The starting design was a 94-residue minibinder that lay against its target, a barstar (barnase inhibitor) domain-containing protein from Rheinheimera, by way of its first and second helices.

Target sequence: MTDQHNNGSVLLQYIAAPSDAICLAKDGMLIKQTILASLQRHFSFPDYFGENLDAAYDLLLDIVDTLTEPTVWRFCTGSQVTTDYDALANWQQLMQDVMQYAQSKGIKLQVELFIEP

Starting design: NEEEEEEEEEELSEYEEAQMAFFIKLAKKGGGDEGFNNFYVNMIKQMTVKVLEELLERLEEIEEEYEGSDDEEFLEELKDTMELIEETLEEKRQ

A model of the two together, with the target as the first chain:
């Protein structure tokens, strides 16, 4: 039996993002700080959130535990933003770890990133 | 008759062109930080054989353009990228 590596990967989409996509950028910048703020705002992380990816991981697992049906989380890069690609890679790894957790619990979670020019 | 080959070259969609254009623009900048990072790897792994073949050809042209350039780091990164593409093609053609 081959592990489904593609099920654990963030799906990249090179088209215009849906209007409700979670934008990782703010003020023309896609960086660690904007990523964490977007996650906190969208997922309603508590005020004591320690603004780091390990803390985000723990809170996202709690969100996944509430999912009762196949779910898709859609993000976008924003248009013509200055991107810290190490921060984006770290966000990607966070999402893949969360999807792996969901899979281990039999919960179907897909994460998509819309890459805007 | 070369019609089939020309049709294959003309069959890249607007999406596929956007996908390649984005990657090439990023590759020419050096992708922000040095070295391969997992975001670039995920981009390449999600490309079809058709797109990867076209991308490889375009990167070879870029390498030829920069032949003899003082930017040795850029050329080394470009070669690493083309190696990853070739490896990915082998995996997908199995």

Nothing was measured experimentally; all structures and binding effects are computational predictions.

On the binder's first helix, Y15, Q19 and F22 gathered around target strand residue Y14, while L26 met target helix residue Y85. On the second helix, F39 sat between the target's helix and strands, M43 touched target L12, and N42 and Q46 hydrogen-bonded to the target backbone in the stretch from V10 to L12. Each mutant was compared with the parent sequence, meaning the best design at that point.

## Mutant 1: Q46W

The Q46W mutant's predicted engagement with the target faded sharply. Binder Q46 had hydrogen-bonded to the backbone of target V10 and L12 and rested against L11 and L12. Tryptophan instead lay against target N7 and S9, bonding to S9, and binder Y15 also lost its bond to the target backbone. The new contacts apparently could not replace the old ones.

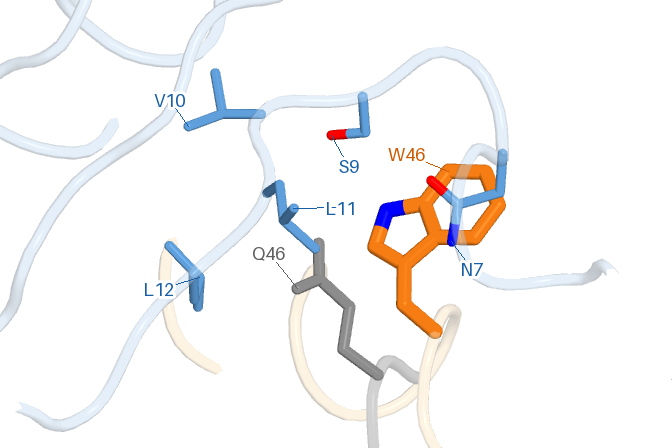
Q46W near target N7, S9, V10, L11 and L12, with the old side chain in gray, the new one in orange and target residues in blue. Throughout, dashed lines are the polar contacts of just the one model drawn; the text follows the consensus of the predictions, so the two can differ.

## Mutant 2: N1G

Versus the parent sequence, N1G was predicted to be about an equally good binder. Neither residue at this terminal loop position kept a steady contact with the target. Binder Y15 picked up a contact with target Q13, to no evident benefit, and the mutation was not kept.

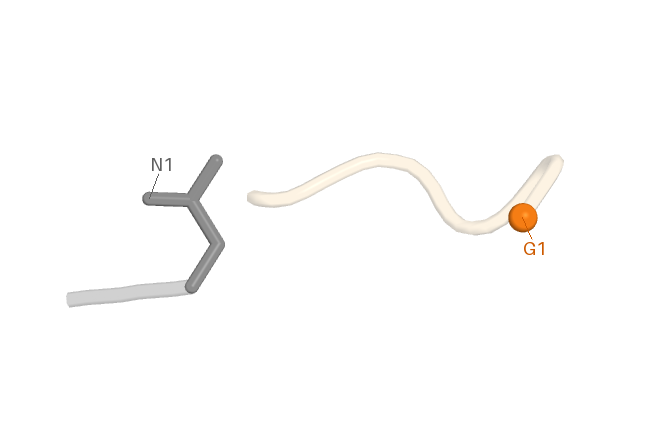
N1G, with the old binder laid onto the new pose and no target residue near enough to draw.

## Mutant 3: N42Y

The N42Y mutant was expected to bind far less avidly than the parent sequence. Binder N42 had bridged the backbone of target V10 and target helix residue Q92 with hydrogen bonds. Tyrosine kept the V10 bond and leaned on target S9, V10 and L12, but lost Q92, as did binder N38. The short amide probably fitted this gap in a way the long ring could not.

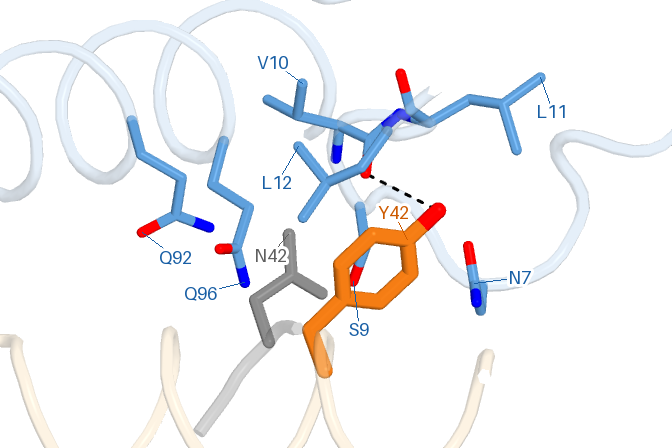
N42Y among target residues including S9, V10, L12 and Q92.

## Mutant 4: Q46L

On this prediction, Q46L made binding weaker. Leucine, whose side chain cannot form hydrogen bonds, gave up the links to the target V10 and L12 backbone and only grazed S9 and L12. Binder Y15 again lost its backbone bond. Together with Q46W, this suggested that the site needed glutamine's polar tip more than hydrophobic surface.

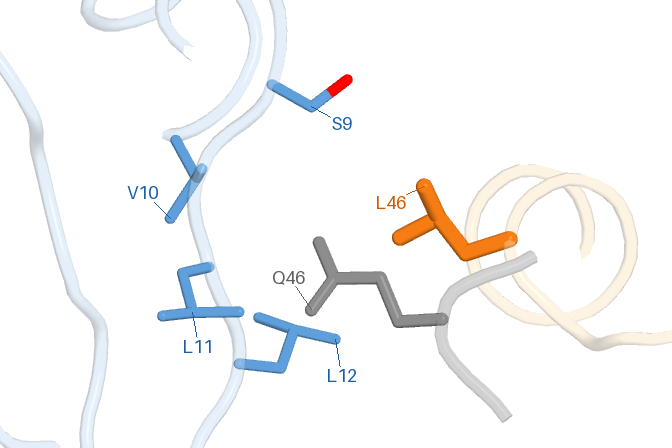
Q46L beside target S9, V10, L11 and L12.

## Mutant 5: Q19H

For Q19H, the model expected binding to fall. Binder Q19 had rested on target Y14; histidine kept that contact, added a hydrogen bond to it and reached target I115. However, the pose shifted. Binder E14 and Y15 now touched target P117, while Y15 lost its bond to the target Y14 backbone and binder F39 left target L12. The rearrangement may have outweighed the local gain.

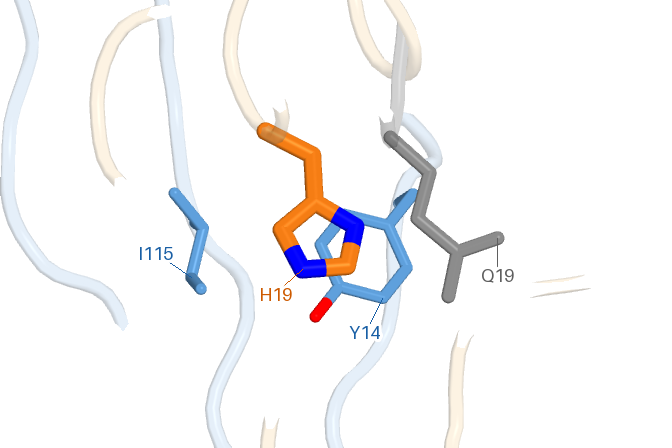
Q19H with target Y14 and I115.

## Mutant 6: Y40I

With Y40I, modelled engagement with the target intensified. Binder Y40, on the second helix, had only brushed target Y85, and isoleucine made no lasting target contact. Binder K29 gained a contact with Y85, while binder F39 lost target L12 and Y85, and binder N38 lost its backbone bond to target Q92. These changes did not readily explain the gain. The Y40I mutant became the parent sequence.

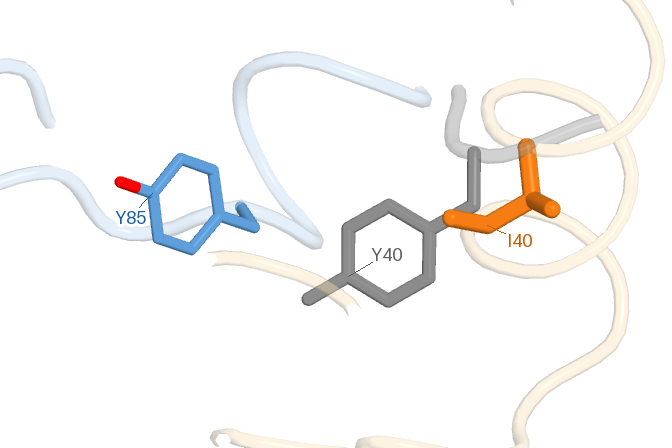
Y40I near target Y85.

## Mutant 7: A18K

Against the new parent sequence, A18K was computed to be a comparable binder. Alanine and lysine alike only skimmed target Y14 from the first helix. The longer, charged side chain seemed to be tolerated without finding a partner, and alanine stayed.

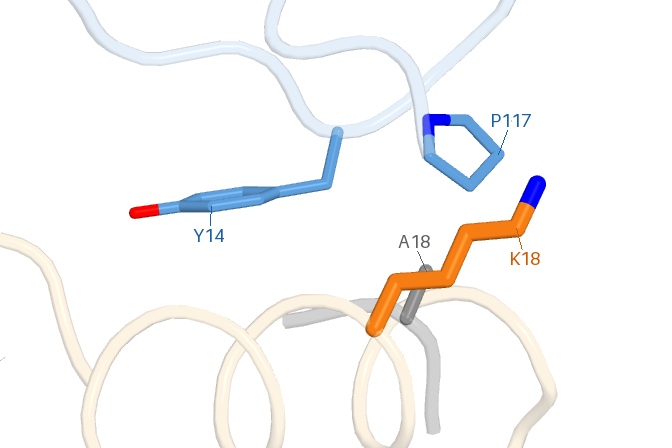
A18K with target Y14 and P117.

## Mutant 8: Y15M

The Y15M mutant was predicted to bind much less avidly than the parent sequence. In that parent, binder Y15 lay along target Q13, Y14 and I15, with its hydrogen bond going to the backbone of target L12. Methionine still touched Y14 and I15 but lost Q13 and the bond. A flexible hydrophobic chain appeared to be a poor substitute for a flat ring with a hydroxyl.

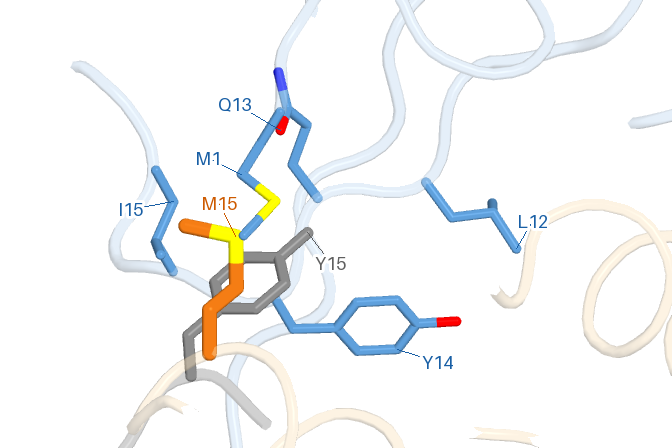
Y15M alongside target residues including L12, Q13, Y14 and I15.

## Mutant 9: F22R

By this calculation, F22R made binding far weaker. Binder F22 had nestled among target Y14, Y85 and I115. Arginine kept Y14 and I115 but exchanged Y85 for P117. A likely cost was placing a charge, which prefers water, in a largely hydrophobic patch that had suited an aromatic ring.

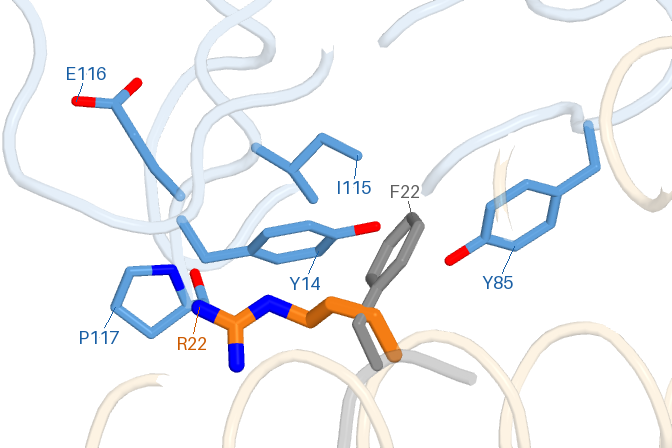
F22R with target Y14, Y85, I115, E116 and P117.

## Mutant 10: F39W

For F39W, binding was expected to fall steeply. Tryptophan retained phenylalanine's contacts with target L88, A89, Q92 and L113 and added L12. Nearby, binder F36 lost touch with target Y85, and binder N42 no longer pressed against target Q92. The larger ring may have overfilled the site and disturbed its neighbours.

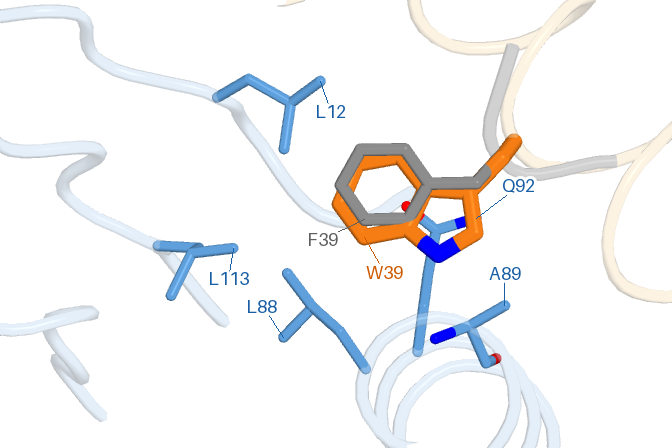
F39W among target L12, L88, A89, Q92 and L113.

## Mutant 11: F22Y

The F22Y mutant's computed engagement remained about steady. Tyrosine met target Y14, Y85 and I115 just as phenylalanine had, and its hydroxyl added no hydrogen bond to the target. Set beside F22R, this pointed to the uncharged aromatic ring as the useful feature. The parent sequence kept F22.

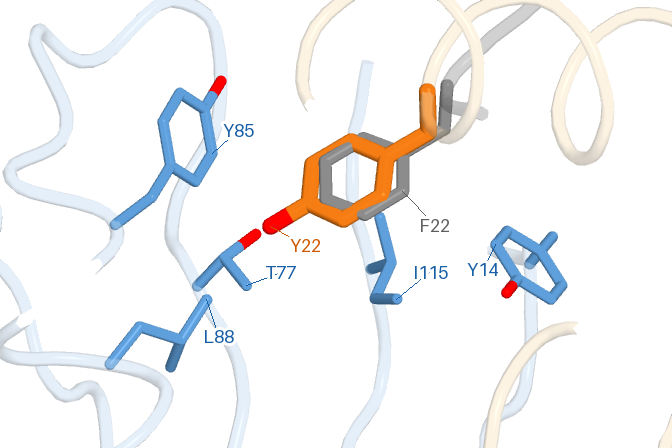
F22Y with target Y14, T77, Y85, L88 and I115.

## Mutant 12: Y15E

Versus the parent sequence, Y15E was predicted to be much the weaker binder. Glutamate touched target Y14 and I15 and bonded to the backbone of Y14 in place of L12, but lost Q13. At target Y85, binder F39 gained contact and K29 lost it. A backbone bond alone evidently did not suffice: both replacements for Y15 lacked its ring, which suggested that the ring mattered.

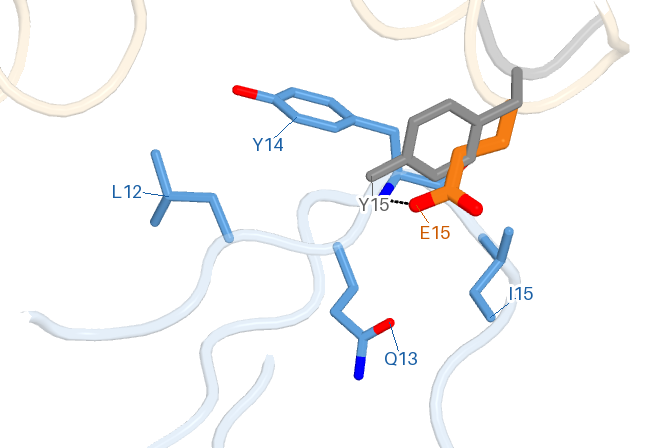
Y15E beside target L12, Q13, Y14 and I15.

## Mutant 13: F39S

The F39S mutant was modelled as binding far less avidly than the parent sequence. Serine touched target A89 and hydrogen-bonded to Q92, but fell short of L88 and L113, probably leaving a hydrophobic hollow unfilled. Binder F36 and Q46 also lost contact with target Y85 and L11, respectively. With both a larger and a smaller residue disfavored, phenylalanine seemed closely matched to this site.

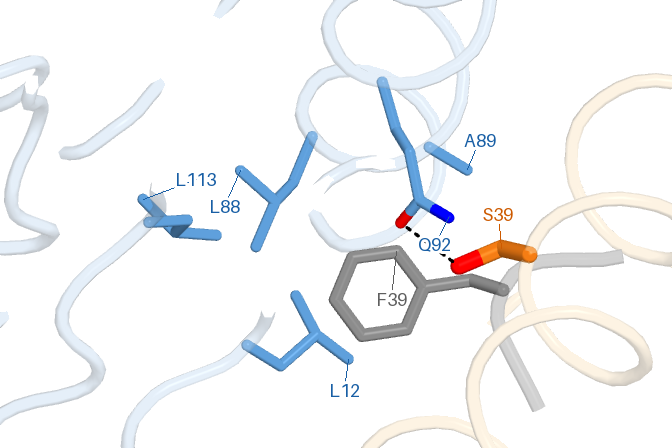
F39S with target L12, L88, A89, Q92 and L113.

## Mutant 14: N42H

On this prediction, N42H weakened binding. Histidine kept the bond to the target V10 backbone and settled against S9 and L12, but let go of Q92. Binder Q46 also lost target L11. Tyrosine had behaved similarly, supporting the inference that asparagine's value lay in joining the target's loop to its helix.

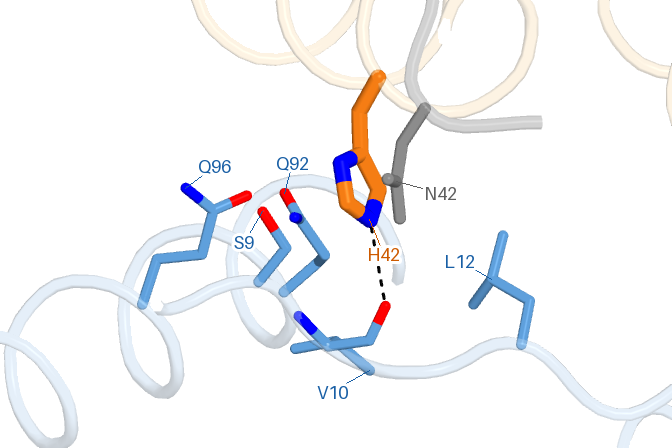
N42H near target S9, V10, L12, Q92 and Q96.

## Mutant 15: L26F

For L26F, the model expected binding to rise. Both leucine and phenylalanine rested on target Y85 from the first helix. Elsewhere, binder F39 regained target L12 and binder F36 lost Y85. An aromatic ring may have offered the target tyrosine a broader, flatter face, although the contacts alone did not establish this. The mutation joined Y40I in the parent sequence.

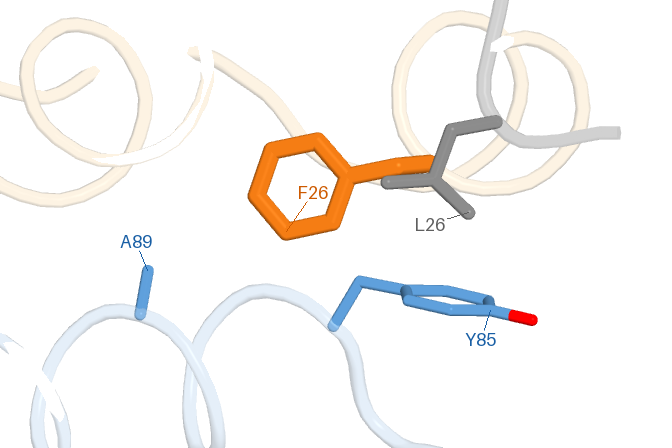
L26F with target Y85 and A89.

## Mutant 16: K29G

With K29G, predicted engagement stayed roughly level. Binder K29, on the first helix, had leaned on target Y85, which glycine scarcely reached. That contact therefore seemed dispensable, but removing it brought no advantage and lysine was retained.

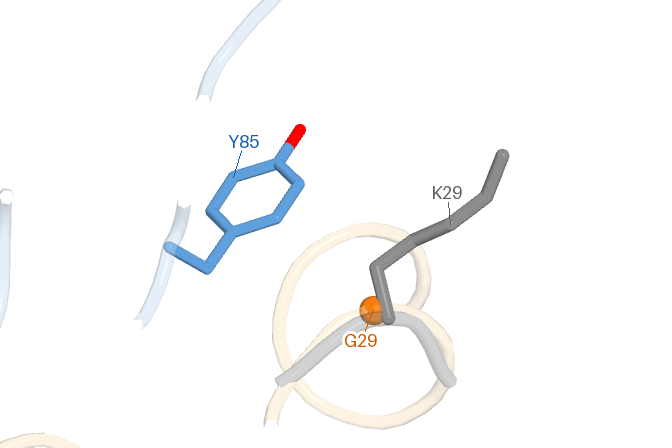
K29G near target Y85.

## Mutant 17: M43I

Compared with the parent sequence, M43I was computed to be the weaker binder. Both side chains touched target L12, so the contacts did not explain the loss. Isoleucine branches close to the backbone and may have fitted less comfortably than flexible methionine, which was kept.

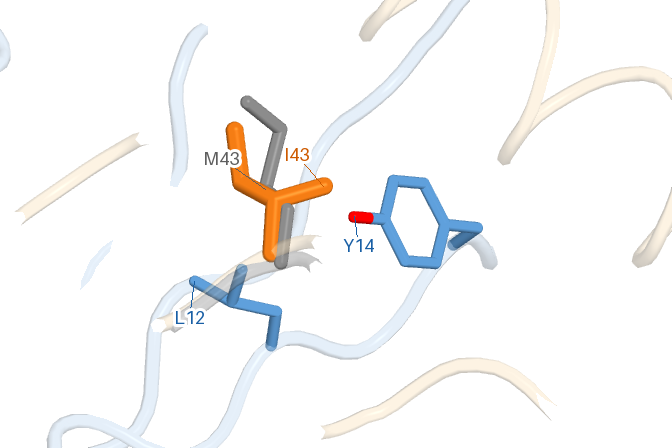
M43I beside target L12 and Y14.

## The resulting design

The best design overall carried Y40I and L26F and was predicted to bind far better than the starting design, with a confidently modelled interface.

Final sequence: NEEEEEEEEEELSEYEEAQMAFFIKFAKKGGGDEGFNNFIVNMIKQMTVKVLEELLERLEEIEEEYEGSDDEEFLEELKDTMELIEETLEEKRQ

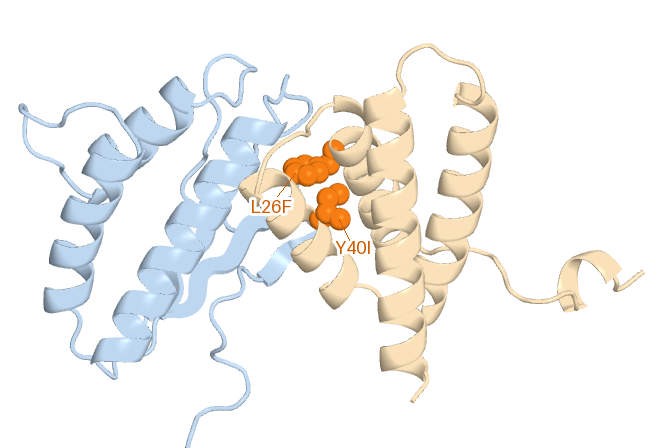
The whole final complex, with the target in pale blue, the binder in pale orange and the side chains that differ from the start as orange spheres.

## What the predictions favored

The predictions favored aromatic side chains along the binder's first helix. Position 15 called for tyrosine, lying against target Y14 and I15 and bonding to the nearby backbone. Position 22 accepted phenylalanine or tyrosine among target Y14, Y85 and I115, and position 26 did better with phenylalanine than leucine against Y85.

On the second helix, they favored phenylalanine at 39 against target L12, L88, A89 and Q92, and methionine at 43 against L12. Amides suited the target's accessible backbone: binder N42 linked target V10 to Q92, and binder Q46 bonded to target V10 and L12. Isoleucine was preferred to tyrosine at 40, despite making no steady target contact.

The changes to avoid were removing the ring at binder position 15, putting arginine at 22, greatly shrinking or enlarging the side chain at 39, and trading the amides at 19, 42 or 46 for the rings or hydrophobic chain tried there. The mutations at binder positions 1, 18 and 29 made little predicted difference. Added contacts were an unreliable guide, and this target appeared to favor well-fitted aromatic rings flanked by side chains able to hydrogen-bond to its backbone.